User: The target is Holliday junction resolvase.

Target sequence: MKENEMYKYVKELLEGIGYDVYAEVEVNSWGGSGRADVIGYNKPAVSIVEMKTSLSMDLIEQAYKWKSFGHYIYIAIPRRKKAIPTFVWNLLSSMGIGIIEVSDRGWRKADIVLKAKFNRPYKNTKWDEVLKPEHQTWLEGGSSGGGYVTNYKLTIDRVKRYLKSKGGWVSMNELLDHCETHYSNPKNSLAKALREFESNWCETKVINRRVHFKHKEGK

Starting minibinder sequence: SLDRSFRDLAAEFGGYLEYDLEADGEELEAIAMDEGDEVAVHLILDDDDGDQQILATLRLPPDATVADVIARIAARMGSLVDADPDDVTVERRR

All structures and changes in binding discussed here are computed predictions, and none is confirmed by experiment.

What does Y16E do to the binder?

Model: It is predicted to diminish binding greatly. Binder Tyr16 hydrogen-bonds to target His71 and rests against His71, Phe118, Arg120 and Pro121. With glutamate, the binder cannot be placed reliably, probably because a small charged group cannot replace the broad aromatic ring. The starting design remains the running best.

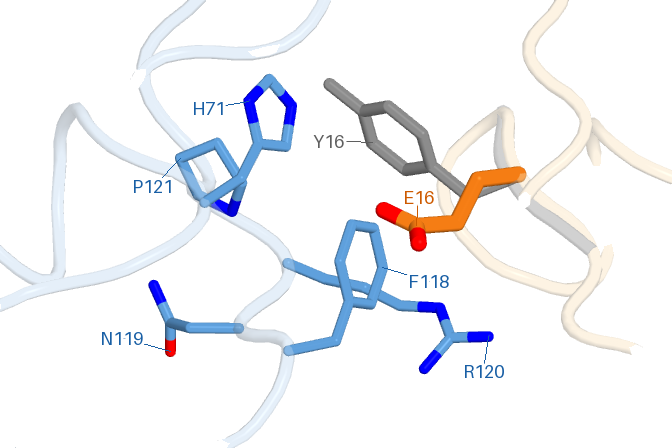
Y16E overlaid on the earlier pose, with the old side chain gray, the new one orange, and target residues including His71, Phe118 and Arg120 blue. Each close-up shows one of several predicted models, with close polar atoms joined by dashes; the description keeps to bonds found in a majority of the models.

User: What about Q53I?

Model: The predicted effect is negative. Binder Gln53 hydrogen-bonds to target Arg195, which an isoleucine side chain cannot do. That may explain the loss, though the candidate's placement is too uncertain to show new contacts.

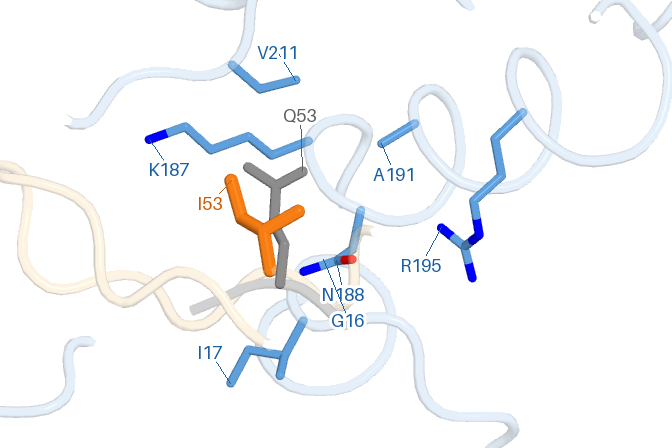
Q53I near target Ile17, Asn188 and Arg195.

User: How does F13M+E27D+D46E fare?

Model: It gives a large predicted loss. Beforehand, binder Phe13 hydrogen-bonds through its backbone to target Arg120, Glu27 forms a salt bridge with target Arg209, and Asp46 grazes target Lys115. Both acidic swaps keep the charge but alter the reach. No dependable complex emerges, and no single edit can be blamed.

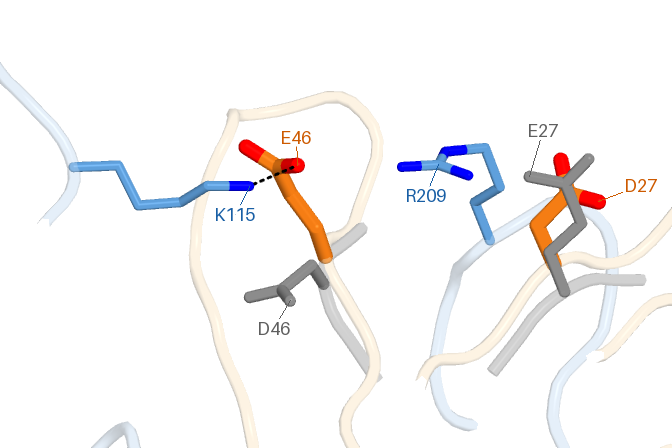
D46E and E27D with target Lys115 and Arg209.

User: And I31A+Q53L+L80F?

Model: This candidate is predicted to be deleterious. Alanine loses binder Ile31's contact with target Phe118, and Leu53 trades the hydrogen bond to target Arg195 for contact with Lys187 and Asn188. Binder Phe80 keeps the backbone bond to target Val206 and also meets Thr204. The binder shifts, gaining a hydrogen bond to target Asn173 but losing ones to Arg120 and Asn42, so the new contacts apparently fail to compensate.

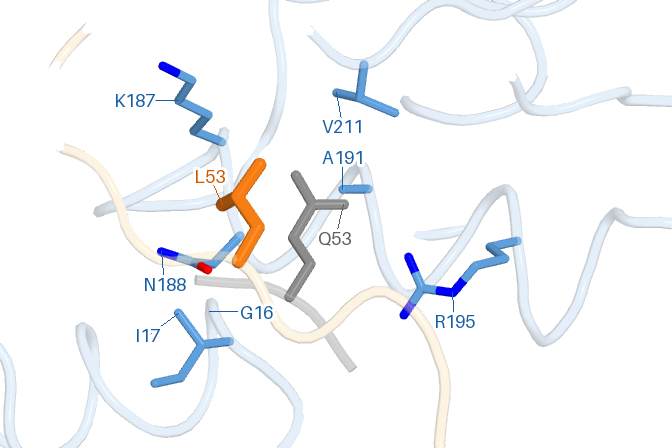
Q53L beside target Lys187, Asn188 and Arg195.

User: What happens with E18Y+I44L+T57N?

Model: Binding is predicted to diminish sharply. Binder Glu18 lies against target Phe118 and pairs with Arg120, while binder Ile44 and Thr57 only brush target Tyr72 and Asn42, respectively. Removing the salt bridge may contribute, but there is no trustworthy structure of this candidate to tell.

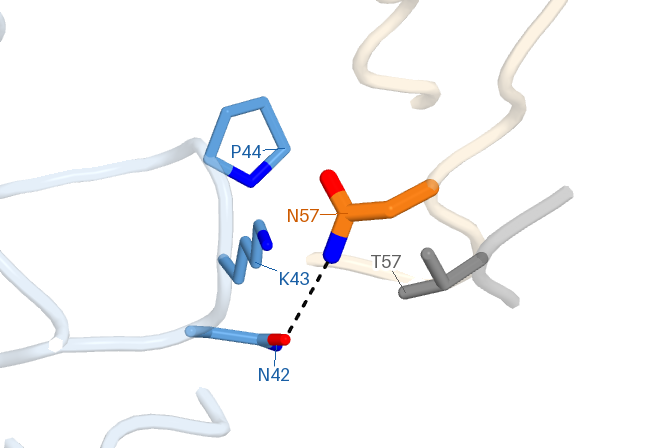
T57N near target Asn42, Lys43 and Pro44.

User: What does M33F+H42V+Q52M do?

Model: It is predicted to boost binding and becomes the running best. Where binder Met33 meets only target Pro44, Phe33 also reaches His71 and Phe118. Binder Met52 keeps glutamine's contact with target Ile17 and adds Tyr72. Binder Val42 gives up histidine's hydrogen bonds to target Asn42 and just skims Ala45. Broader nonpolar contact plausibly outweighs those bonds, although the edits' separate shares are unknown.

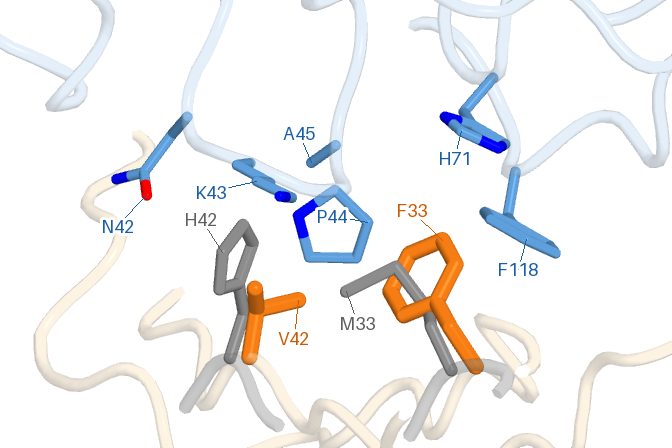
M33F and H42V with target Asn42, Pro44, His71 and Phe118.

User: How does I44V+D47T compare with that?

Model: The predicted effect is strongly negative. Binder position 44 stays in marginal contact with target Tyr72. Binder Asp47 grazes target Arg209, whereas Thr47 hydrogen-bonds through its backbone to target Lys115, and its neighbour Asp48 lets go of Arg209. These modest changes do not explain so large a loss.

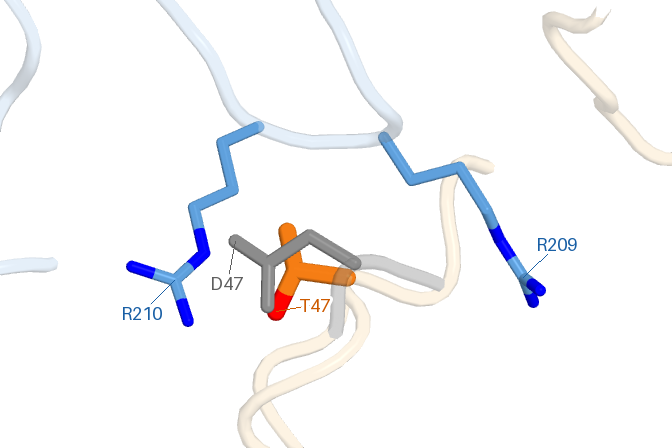
D47T near target Arg209 and Arg210.

User: What about F33S+D48A+D51E?

Model: A large loss is predicted, with no reliable binding arrangement. Serine removes the binder ring that spans target Pro44, His71 and Phe118, and alanine removes an acid beside target Arg209. Glutamate lengthens binder Asp51, which forms salt bridges with target Arg108 and Lys187. Any of these could matter.

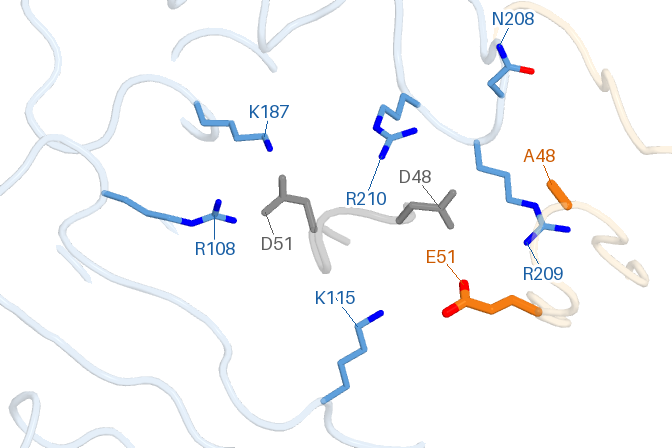
D51E and D48A overlaid on the earlier pose, with target Arg108, Lys187 and Arg209.

User: And I44F+R59K+D82E?

Model: It is predicted to be highly deleterious. Despite its size, binder Phe44 still only brushes target Tyr72, and Lys59 loses arginine's faint contact with target Lys43. Binder Glu82 keeps the salt bridge to target Lys205 but approaches the like-charged Glu203. That repulsion may hurt, as may binder Met52 parting from target Ile17.

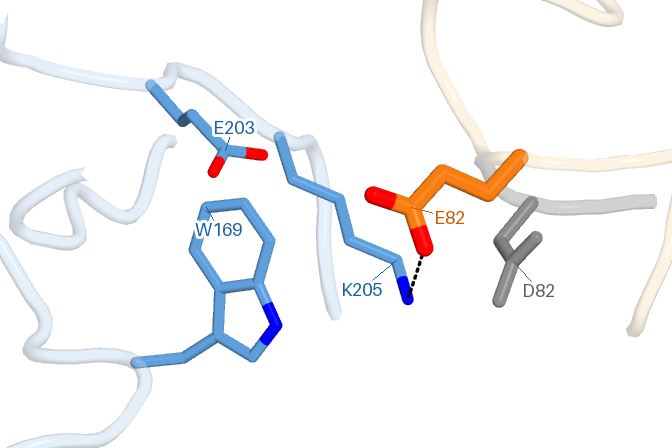
D82E with target Trp169, Glu203 and Lys205.

User: What comes of E18M+F33M?

Model: The pair is predicted to diminish binding substantially. Binder Glu18 has no stable contact in the running best, and Met18 gains one with target Phe118. However, binder Met33 keeps only target Pro44, dropping His71 and Phe118. This suggests the ring at 33 is useful, though the other edit and several rearranged contacts cloud the comparison.

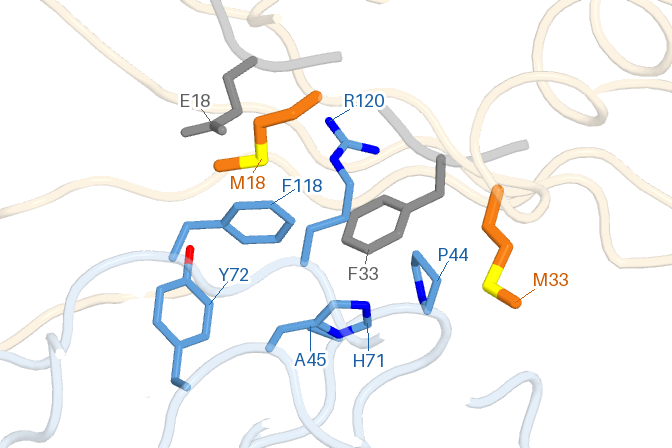
F33M and E18M near target Pro44, His71, Phe118 and Arg120.

User: How about G25M+L45F+I54V?

Model: This candidate brings a steep predicted loss. Binder position 25 has no lasting target contact either way. Binder Phe45 adds target Arg210 and Val211 to leucine's Val206 and Arg209. The shorter binder Val54 keeps the backbone hydrogen bond with target Ile17 but no longer reaches Tyr19, which may cost more than the added ring supplies.

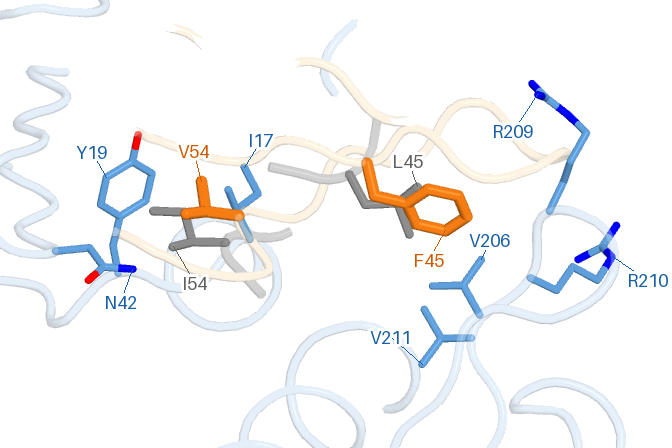
I54V and L45F with target Ile17, Tyr19, Val206 and Arg209.

User: What does E26V do?

Model: It is predicted to be beneficial and joins the running best. Binder Glu26 touches target Val206, Ile207 and Asn208 and hydrogen-bonds to the backbone of Asn208 and Arg209, while valine touches only Val206. Elsewhere, binder Asp51 exchanges its salt bridge to target Lys187 for contact with Ile112 and a hydrogen bond to Asn188. Valine may avoid the cost of partly burying a charge, but the contacts alone do not explain the gain.

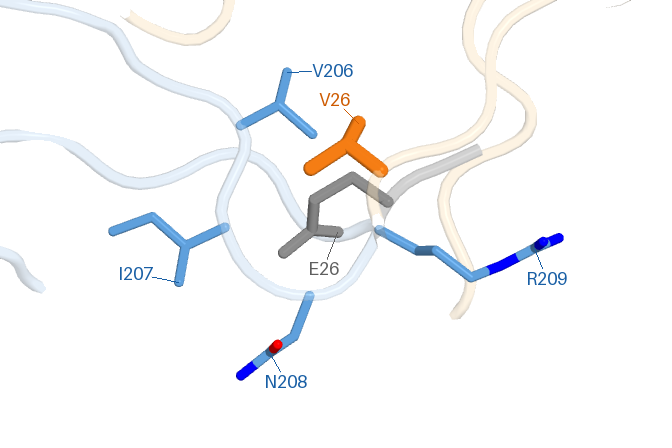
E26V beside target Val206, Ile207, Asn208 and Arg209.

User: And S1D?

Model: It is predicted to be neutral and is not carried forward. Neither residue at this binder terminus engages the target steadily. Binder Asp51 loses its contacts with target Ile112 and Asn188, suggesting that they count for little.

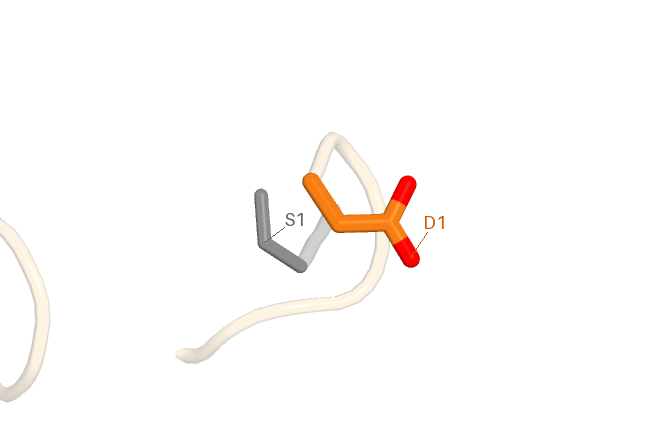
S1D, with no target residue close enough to draw.

User: What happens with F13I+I31R+L45E?

Model: The predicted effect is severely negative. In the running best, the backbone of binder Phe13 bonds to target Arg120, while Ile31 and Leu45 lean on target Phe118 and Val206, respectively. Putting charges at those nonpolar contacts is plausibly costly, but the candidate's position on the target is unresolved.

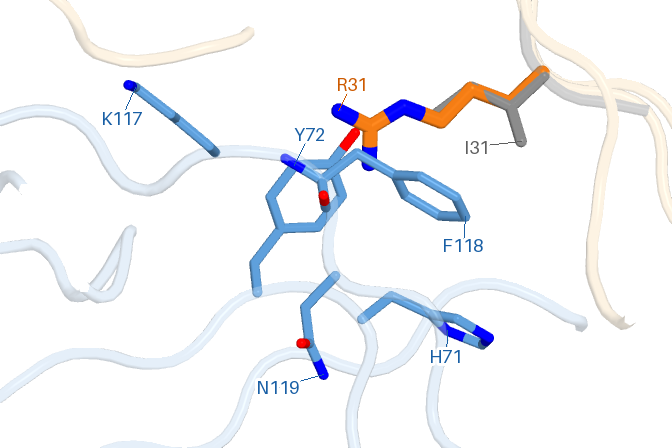
I31R overlaid on the earlier pose, near target His71, Tyr72 and Phe118.

User: How does L17M+E35Y+M52Q fare?

Model: It is predicted to diminish binding greatly. Binder Met17 loses leucine's light touch on target Arg120, and Tyr35 adds target Lys43 to the existing Pro44 contact. Binder Met52 sits against target Ile17 and Tyr72, whereas glutamine only skims Ile17 and nearby residues. Despite new salt bridges elsewhere, binder Tyr16 also disengages from target His71 and Arg120, so weakening at both patches may be responsible.

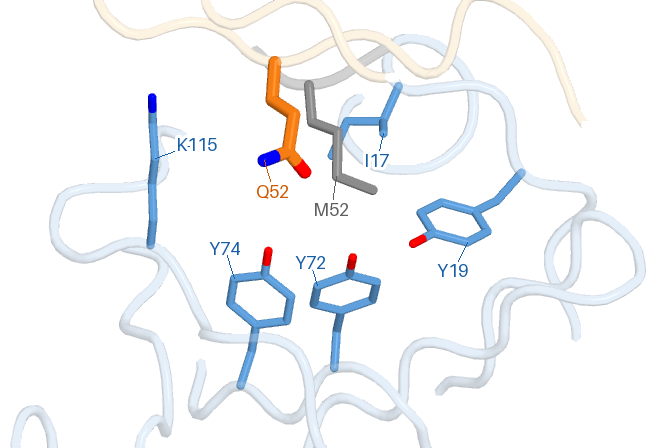
M52Q with target Ile17, Tyr72, Tyr74 and Lys115.

User: What about F33P+D51Y+I54L?

Model: The predicted loss is large, and no credible complex is found. Beforehand, binder Phe33 covers target Pro44, Ala45, His71 and Phe118, binder Asp51 hydrogen-bonds to target Asn188, and binder Ile54 meets target Ile17, Tyr19 and Asn42. Proline is a suspect, since it removes the aromatic ring and suits strands poorly, but its effect is not isolated.

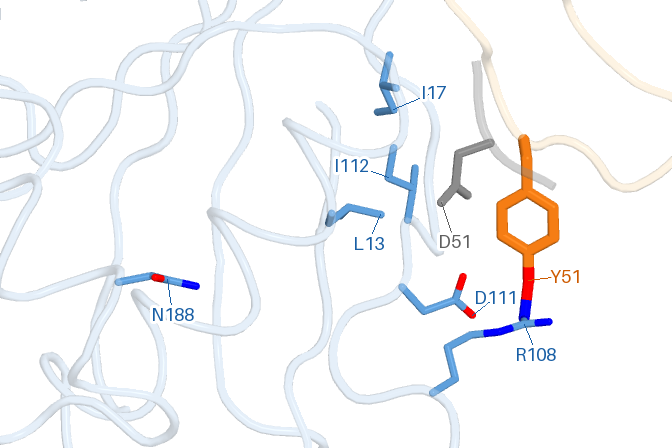
D51Y near target Leu13, Arg108, Ile112 and Asn188.

User: And M52P+I54L?

Model: This pair gives a predicted gain and becomes the running best. Binder Pro52 keeps target Ile17 but releases Tyr72. Binder Leu54 retains isoleucine's contacts, including the backbone bond with target Ile17, and adds Gly18. The binder shifts, losing a few contacts while its Gly50 and Gln53 gain hydrogen bonds to target Lys115 and Gly16, respectively. Proline may stiffen the loop and leucine may fit better, but neither earns sole credit.

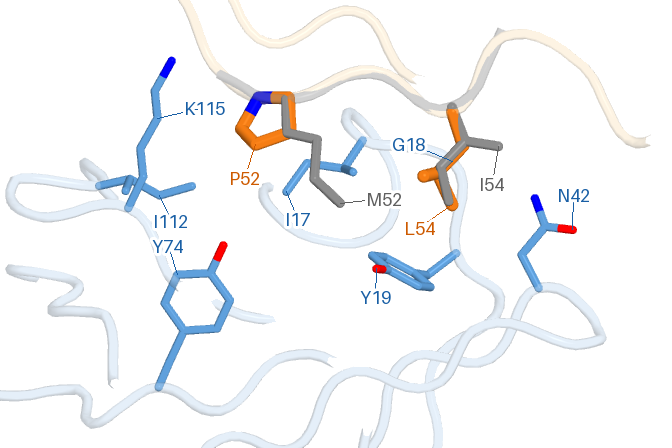
I54L and M52P with target Ile17, Gly18, Tyr19 and Asn42.

User: Which design is best overall?

Model: The one carrying E26V+M33F+H42V+Q52P+I54L, which has a confidently modelled interface and a large predicted gain over the start.

Final sequence: SLDRSFRDLAAEFGGYLEYDLEADGVELEAIAFDEGDEVAVVLILDDDDGDPQLLATLRLPPDATVADVIARIAARMGSLVDADPDDVTVERRR

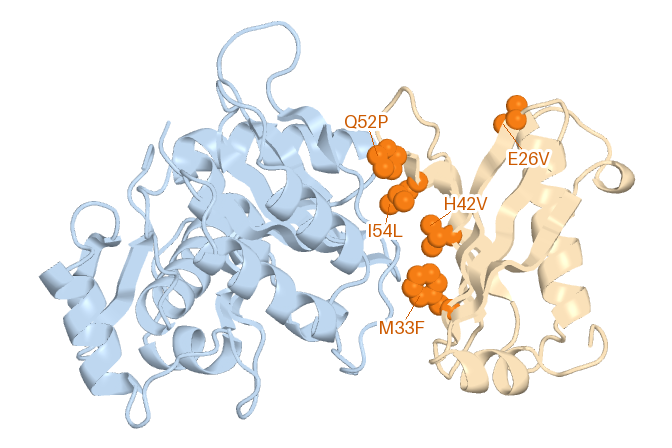
The whole final complex, with the target pale blue, the binder pale orange and side chains that differ from the start as orange spheres.

User: What does this target want from a binder?

Model: The predictions favor aromatic and nonpolar side chains over target Pro44, His71 and Phe118. That means binder Tyr16, which also supplies a hydrogen bond, Phe33 and Ile31, with the smaller Ala40 and Val42 against Pro44. At target Ile17 to Tyr19, they favor a backbone hydrogen bond and a leucine-sized side chain at binder position 54, alongside Pro52 and a hydrogen-bonding Gln53.

Around these patches, the binder's acidic Glu18, Asp46 and Asp51 pair with target Arg120, Lys115 and Arg108, respectively. Valine is favored over glutamate at binder position 26, although the final model shows no contact there.

The predictions argue most directly against glutamate at binder position 16 and isoleucine at 53. Less certainly, because these edits come in groups, they disfavor removing the aromatic ring at 33, shrinking or charging 31, and shortening 54.